# Shaping a minibinder against the maltose EIIB domain

The starting design was a helical minibinder of 86 residues, with helices 1 and 4 laid against the EIIB type-1 domain of the maltose-specific PTS EIICB component from Escherichia coli.

Target sequence: GYNVPAILEALGGADNIVSLDNCITRLRLSVKDMSLVNVQALKDNRAIGVVQLNQHNLQVVIGPQVQSVKDEMAGLMHTVQA

Starting binder sequence: SKEEKRRLIEEAKEILSILLKELGERMGLSPRKIREGIRILLRMIEEGEIDPEVFRRRIGRFLDEKALEDLEEVYMILMRKIKENQ

Structure prediction before any mutation:
Amino acid sequence: GYNVPAILEALGGADNIVSLDNCITRLRLSVKDMSLVNVQALKDNRAIGVVQLNQHNLQVVIGPQVQSVKDEMAGLMHTVQA
Amino acid sequence: SKEEKRRLIEEAKEILSILLKELGERMGLSPRKIREGIRILLRMIEEGEIDPEVFRRRIGRFLDEKALEDLEEVYMILMRKIKENQ
């Protein structure tokens, strides 16, 4: 499986994430502060690559298991906010 | 710059070849078929091919429709970035 808590931390934590969605192989994210995103940490945690679209939007290429990564991440973010 | 364009090309090759391999393996393609698909994909990247119909014709024999759509979207995003750095 994936170390989803580490992936979330590499994105700057739940407070840095404005929106989270996915395609078949990619996480689609908007973040508050791109400088908090640690691309190397994402790759160290099995991300295939990172595509930055603009100052606040990026995609993390995960692969075929991305839905489970997104669902677990959303769960972690909901728990923190609660 | 020429250095940034080259870096983007090599990055695109890395991301797209790994993604094609993982999608192909999930679909049960043989290693030989995966290597064939990757070879075609790398050639398209070097050629700067940006026509999605050409992409679908050349890569579509290796992937089902949903996997093909996803790989195509990543391909077009990366190729657009490369083209914008000319």
């Amino acid at each position: 499986g994936y170390n989803v808590p580490a992936i979330l931390e590499a994105l700057g934590g739940a407070d840095n994430i404005v929106s989270l969605d996915n395609c078949i192989t990619r996480l689609r994210l908007s973040v508050k502060d791109m400088s908090l995103v640690n691309v190397q940490a994402l790759k160290d945690n099995r991300a295939i690559g990172v595509v930055q679209l603009n100052q606040h939007n990026l995609q993390v290429v995960i692969g075929p298991q991305v839905q489970s990564v997104k669902d677990e991440m959303a769960g972690l973010m909901h728990t923190v906010q609660a | 710059s020429k250095e940034e364009k080259r870096r983007l090309i090599e990055e695109a090759k890395e991301i797209l070849s790994i993604l094609l391999k993982e999608l192909g393996e999930r679909m049960g393609l043989s290693p030989r078929k995966i290597r064939e698909g990757i070879r075609i994909l790398l050639r398209m990247i070097e050629e700067g091919e940006i026509d999605p119909e050409v992409f679908r014709r050349r890569i579509g024999r290796f992937l089902d429709e949903k996997a093909l759509e996803d790989l195509e979207e990543v391909y077009m995003i990366l190729m657009r970035k490369i083209k914008e750095n000319q």

Helix 1 ran from target Ile48 and Gly49, on a strand, to the loops bearing target Thr25 and Pro64. On helix 4, the binder's Asp70 and Glu73 formed salt bridges with target Arg26, while its Leu78 and Lys81 met target Val51 and Gln52.

All structures and outcomes were computed rather than measured, with each mutation's effect inferred from a predicted interface. Each variant was made from the current lead, the best design up to that point. Residues belong to the binder unless marked as the target's.

## Around the target's loops and Arg26

Glu22 to Ala, in helix 1, was predicted to make the binder bind about as well as before. Glutamate had rested on target Pro64, but the variant could not be placed reliably, leaving its contacts uncertain. The starting design remained the lead.

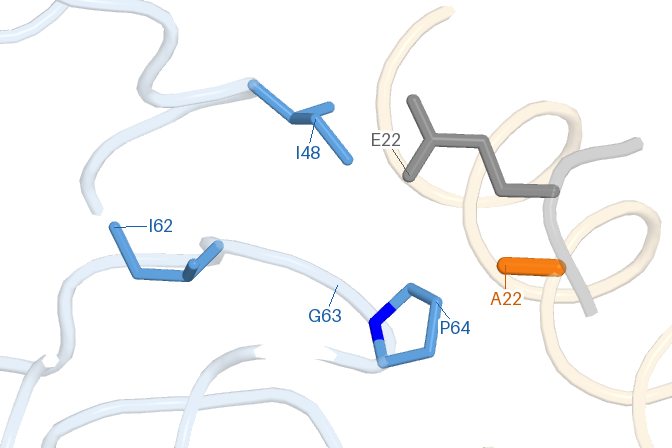
Glu22 to Ala is shown with the old side chain in gray, the new in orange, and target Ile48, Ile62, Gly63 and Pro64 in blue. These views use one predicted model apiece and draw its polar contacts as dashes; the discussion ignores those that don't recur across predictions.

The predicted effect of Lys66 to Leu with Glu73 to Ile, both in helix 4, was weaker binding, and the pair was dropped. Lys66 had touched target Ile24, and Glu73 had paired with target Arg26. Losing that salt bridge may have mattered, but the variant had no dependable pose and neither mutation was isolated.

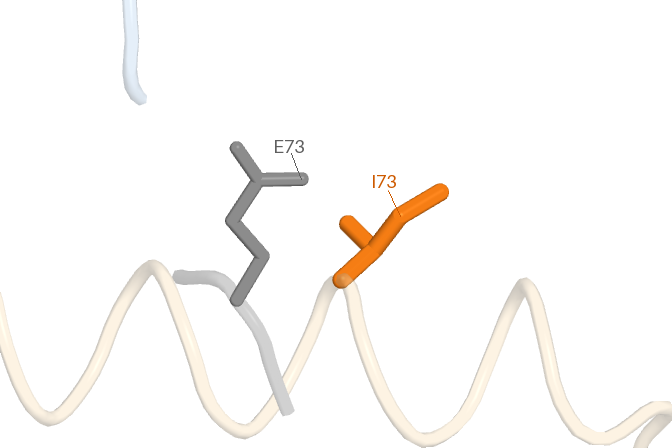
Glu73 to Ile is shown with the old binder laid onto the new pose.

Against the current lead, Val74 to Leu in helix 4 ranked far higher for predicted binding. Valine had touched target Arg26; leucine, one carbon larger, also reached target Val61, probably filling a hydrophobic gap. The Asp70 backbone gained a hydrogen bond to target Arg26, and Lys81 settled against target Val51. This variant became the lead.

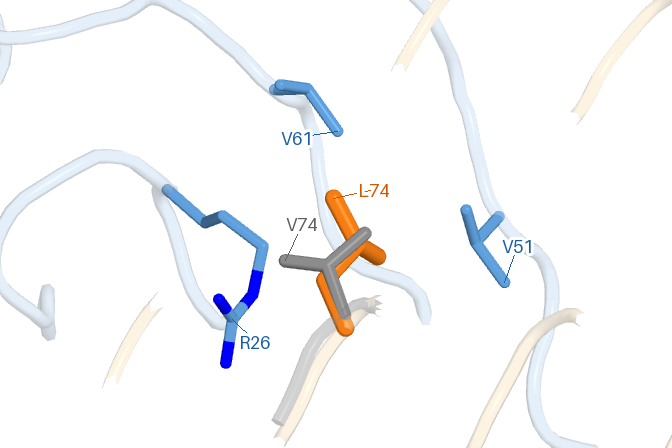
Val74 to Leu is shown with target Arg26, Val51 and Val61.

Asp70 to Val made modelled binding far weaker and was discarded. Aspartate had hydrogen-bonded to target Thr25 and the backbone of target Ile24, besides pairing with target Arg26. A valine side chain can do none of this, which may explain why no reliable pose emerged.

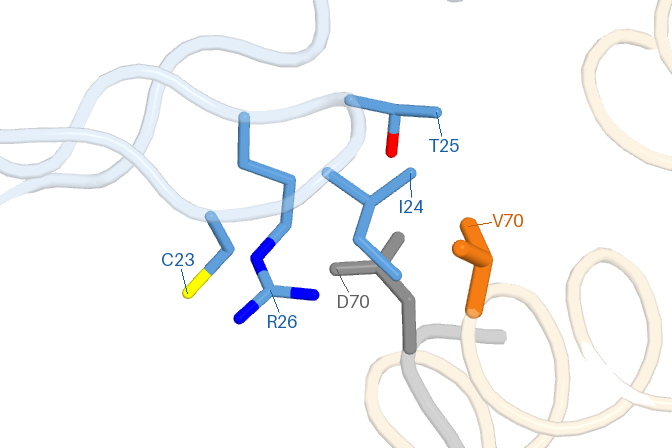
Asp70 to Val is shown with target Cys23, Ile24, Thr25 and Arg26.

## Along the target's strands

Ile18 to Gly, in helix 1, brought essentially no predicted change, so the lead stood. Glycine gave up most of the contact with target Ile48, and Ile15 lost its own. Glu22 moved from target Pro64 to target Ile48, perhaps compensating.

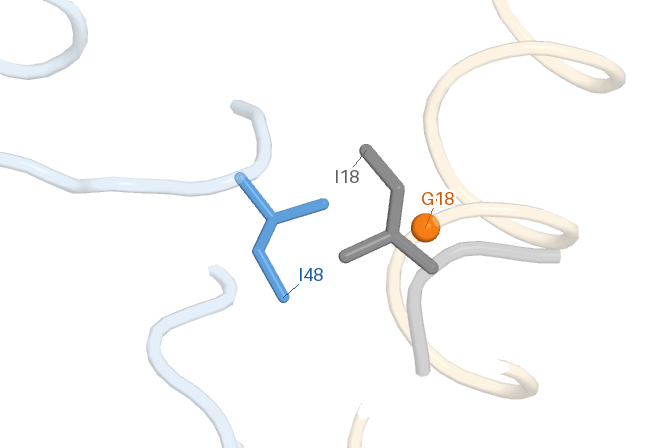
Ile18 to Gly is shown beside target Ile48.

With Arg43 to Glu in helix 2 and Lys81 to Gln in helix 4, the binder was expected to bind much as before. Position 43 had no lasting target contact in either form. Gln81 lost the packing against target Val51 but still hydrogen-bonded to the backbone of target Gln52, an interaction that needs no charge. Neither mutation was kept.

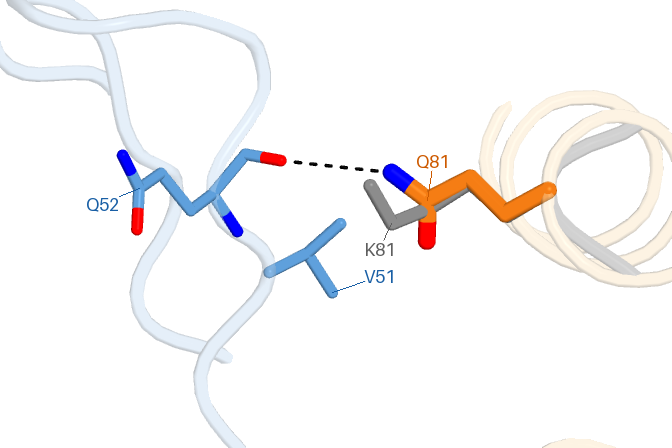
Lys81 to Gln is shown with target Val51 and Gln52.

## Between target Thr25 and Pro64

The expected effect of combining Leu19 to Asn, Leu23 to Asn, Asp70 to Leu and Glu73 to Gln was far weaker binding. Both original leucines had lain against target Thr25, and both acids had paired with target Arg26. The discarded variant had no trustworthy pose, plausibly because it gave up hydrophobic packing and charge pairing together.

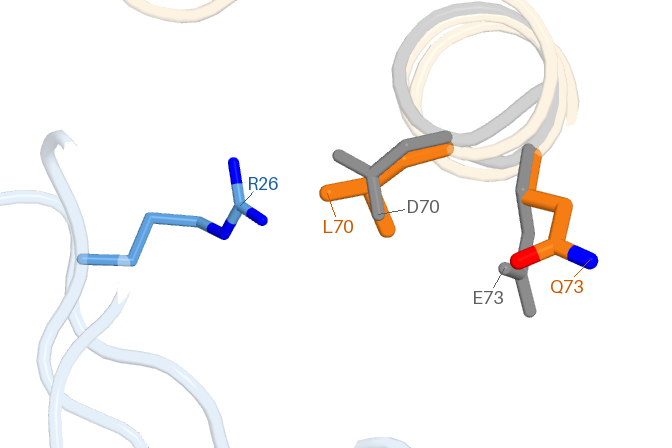
Asp70 to Leu and Glu73 to Gln are shown with target Arg26, the old binder overlaid on the new pose.

Compared with the current lead, the binder's Arg26 to Phe, in helix 1, ranked about equally for predicted binding and was not adopted. Both side chains lay on target Pro64, whose ring suits nonpolar contact, while Leu19 lost touch with target Ile48.

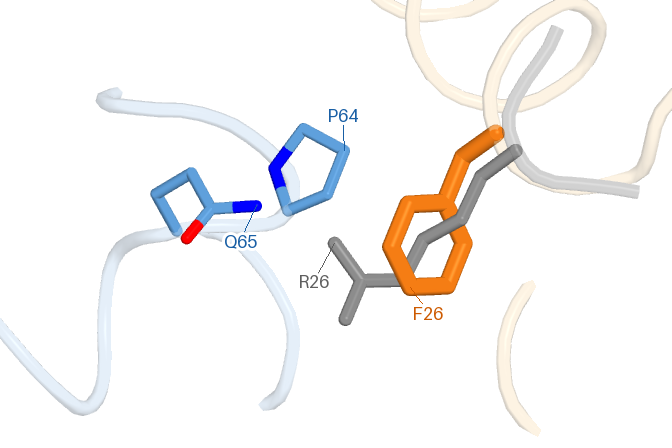
The binder's Arg26 to Phe is shown with target Pro64 and Gln65.

Together, Glu22 to Phe, Asp70 to Met, Ile77 to Thr and Lys81 to Asn made computed binding far weaker. Phe22 still met target Pro64, and position 77 remained marginal. Met70 touched target Ile24, Thr25 and Pro64 without aspartate's polar bonds, and the shorter Asn81 lost the hydrogen bond to target Gln52. The pose shifted, and Leu19 left target Thr25 and Val61. Any of these losses could have contributed, and the set was dropped.

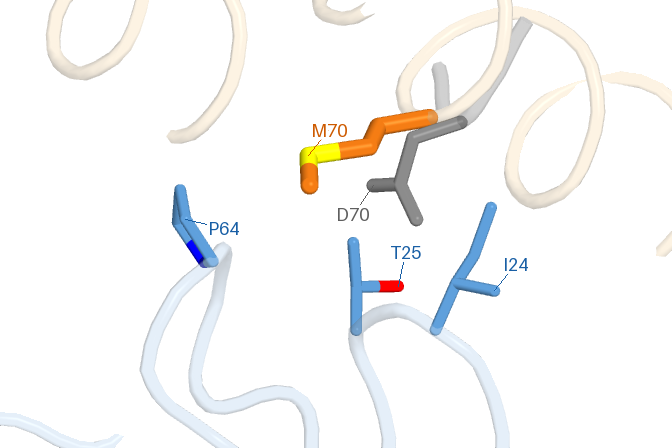
Asp70 to Met is shown with target Ile24, Thr25 and Pro64, the old binder overlaid on the new pose.

## The surface around target Val61

Leu74 to Gln was a large predicted regression from the current lead and was rejected. Leucine had fitted against target Arg26 and Val61, whereas the glutamine variant could not be placed with confidence. A polar amide probably suits this site less well than either leucine or valine, since burying it costs hydrogen bonds to water.

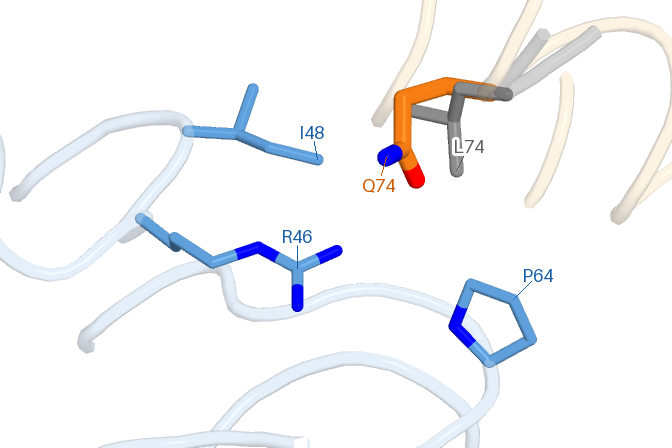
Leu74 to Gln is shown with target Arg46, Ile48 and Pro64, the old binder overlaid on the new pose.

Ile15 to Trp, Leu19 to Tyr, Ile77 to Gln and Lys81 to Val were together predicted to make the design bind far worse. Ile15 and Leu19 had both covered target Ile48 and Val61, Ile77 had grazed the strands, and Lys81 had bonded to target Gln52. The large aromatics may have crowded the interface, but no reliable pose was available to confirm this. The lead was retained.

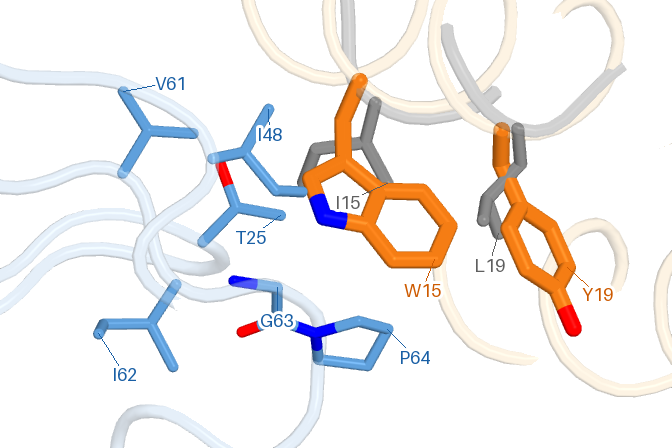
Ile15 to Trp and Leu19 to Tyr are shown near target Thr25, Ile48, Val61 and Pro64, the old binder overlaid on the new pose.

## The rim and the surface beyond it

The predicted effect of Ile18 to Gly, Arg26 to Phe, Ile50 to Thr and Glu53 to Arg together was slightly stronger binding, and all four entered the lead. Gly18 only grazed target Ile48, where Glu22 replaced Ile15, and Phe26 rested on target Pro64. Positions 50, in a loop, and 53, in helix 3, had no persistent target contact. The first two mutations had each been neutral alone, and the contacts did not explain the gain.

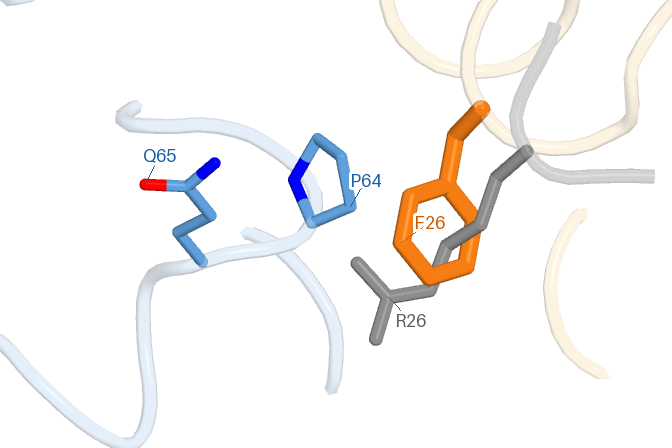
The binder's Arg26 to Phe is shown beside target Pro64 and Gln65.

Set against this lead, Asn85 to Ala ranked about equally for predicted binding and was left out. Neither residue, at the end of helix 4, held a contact with the target.

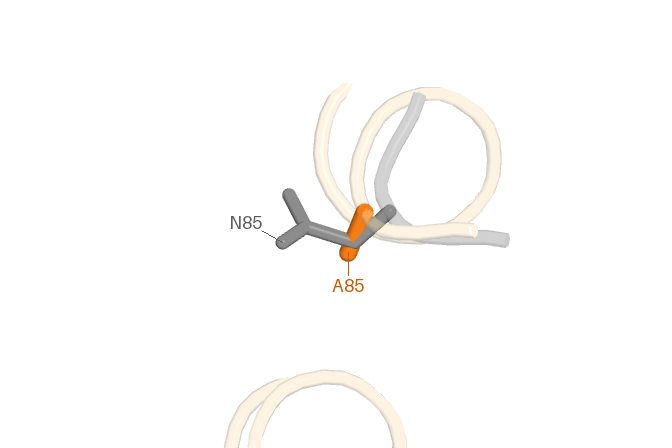
Asn85 to Ala is shown with no target residue close enough to draw.

Lys2 to Arg with Glu73 to Asp made modelled binding no different to speak of, and the lead stayed. Position 2, in helix 1, did not engage the target. The shorter Asp73 preserved the salt bridge with target Arg26, suggesting that either acid could serve, although Lys66 lost contact with target Ile24.

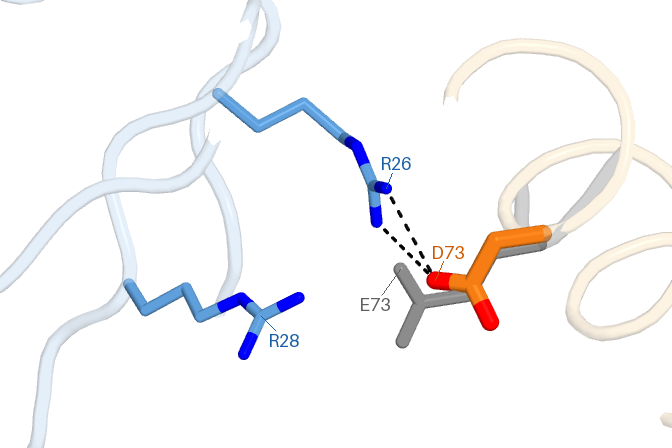
Glu73 to Asp is shown with target Arg26 and Arg28.

Ala67 to Phe with Ile82 to Val, both in helix 4, was a slight predicted improvement and was carried forward. Alanine had made no lasting contact, whereas the phenyl ring reached target Ile24 and Pro64. Leu23 also gained target Pro64, while Lys66 and Lys81 lost their packing against target Ile24 and Val51, respectively. Position 82 stayed off the interface, making the ring the likelier contributor, though it was not tested alone.

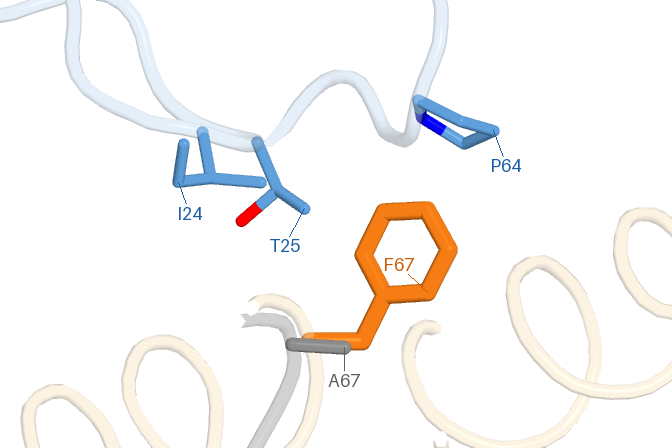
Ala67 to Phe is shown with target Ile24, Thr25 and Pro64.

With Gly48 to Met in a loop and Glu72 to Gln in helix 4, the binder was expected to bind about the same. Neither position engaged the target steadily before or after, and neither mutation was kept.

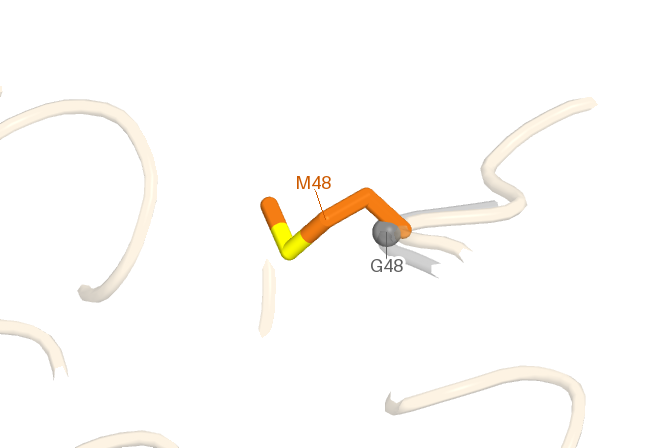
Gly48 to Met is shown with no target residue close enough to draw.

## Where helices 1 and 4 meet the target's loops

The computed effect of Asp70 to Glu with Ile77 to Thr was weaker binding, so the lead held. Glu70 kept polar bonds to target Thr25 and Arg26 and reached target Cys23, while Thr77, like isoleucine, only skimmed the strands. Glu14 gained a salt bridge with target Lys43, and Lys66 regained target Ile24. However, Leu23, Phe67 and Leu74 lost contact with target Thr25, Pro64 and Arg26, respectively. The longer acid may have disturbed nearby packing, but a cost from Thr77 could not be excluded.

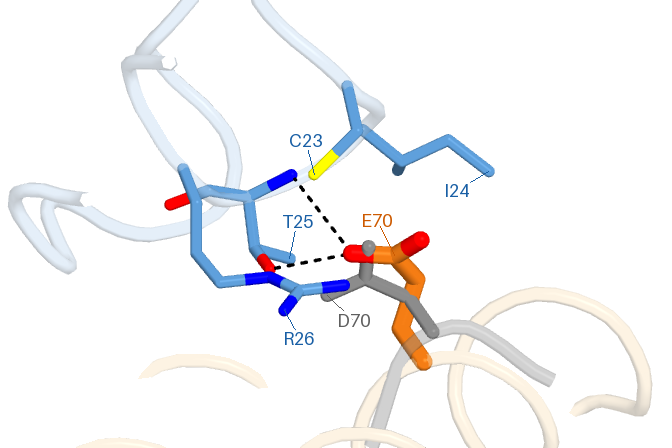
Asp70 to Glu is shown with target Cys23, Ile24, Thr25 and Arg26.

Benchmarked against the current lead, the combined reversions Gly18 to Ile, Phe26 to Arg, Arg53 to Glu and Val82 to Ile ranked about equally for predicted binding. Ile18 and Ile15 regained target Ile48, while Glu22 left it. Leu23 and Phe67 lost target Pro64, which the binder's Arg26 only brushed, and positions 53 and 82 stayed uninvolved. The exchanges apparently balanced, and the lead was unchanged.

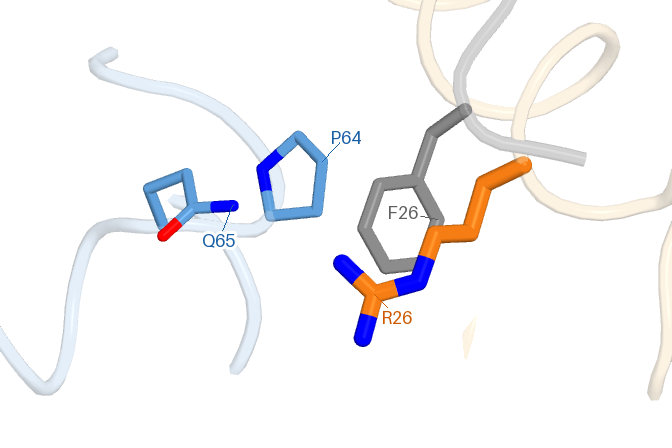
The binder's Phe26 to Arg is shown with target Pro64 and Gln65.

Glu22 to Ala, Phe67 to Tyr, Glu69 to Lys and Glu73 to Asp together left computed binding about the same and were not adopted. Tyr67 preserved the ring contacts with target Ile24 and Pro64, and position 69 made no steady contact. Ala22 and Asp73 scarcely reached target Ile48 and Arg26, respectively, losses perhaps offset by a new salt bridge from Glu14 to target Lys43.

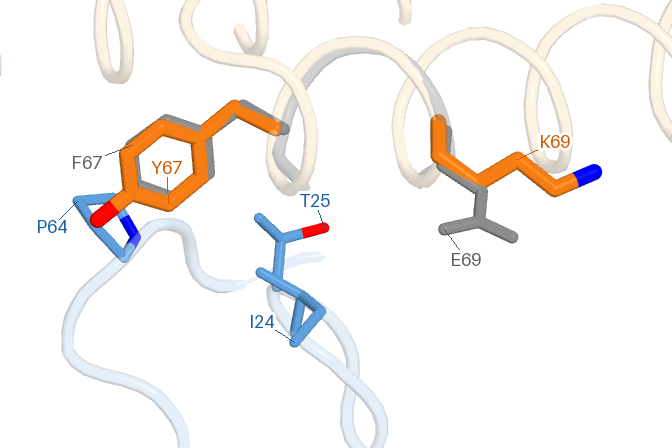
Phe67 to Tyr and Glu69 to Lys are shown with target Ile24, Thr25 and Pro64.

## The whole interface

The best design overall carried Ile18 to Gly, Arg26 to Phe, Ile50 to Thr, Glu53 to Arg, Ala67 to Phe, Val74 to Leu and Ile82 to Val. It ranked far above the start for predicted binding, with a confidently modelled interface.

Final binder sequence: SKEEKRRLIEEAKEILSGLLKELGEFMGLSPRKIREGIRILLRMIEEGETDPRVFRRRIGRFLDEKFLEDLEELYMILMRKVKENQ

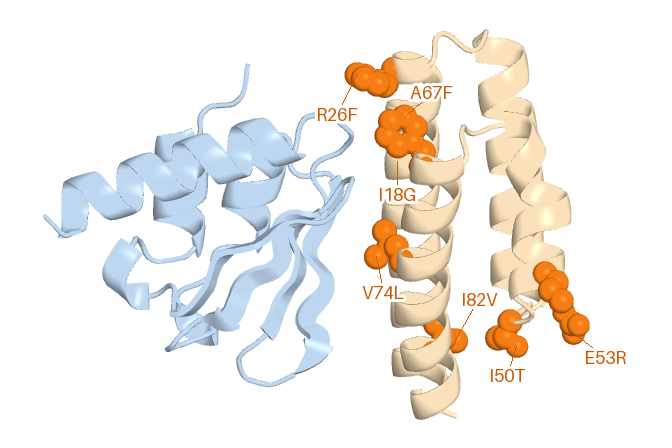
The final complex is shown with the target in pale blue, the binder in pale orange, and side chains that differ from the start as orange spheres.

The predictions favored a short acid beside well-fitted hydrophobic side chains. Single mutations gave the clearest support to aspartate at binder position 70, bonding to target Thr25 and Arg26, and leucine at 74, reaching target Val61. With less direct evidence, they favored aliphatic residues at 15, 19 and 23, an acid at 73, and an aromatic ring at 67 against target Ile24 and Pro64. Lysine or glutamine at 81 supplied a hydrogen bond to target Gln52, while Leu78 covered target Val51 but was never varied. Positions 18, 22 and 26 tolerated some change.

The changes to avoid, by these predictions, were a nonpolar residue at 70 and a polar one at 74. Glutamate at 70, asparagines at 19 and 23, bulky aromatics at 15 and 19, and polar residues at 77 also warranted caution, though each appeared only alongside other mutations.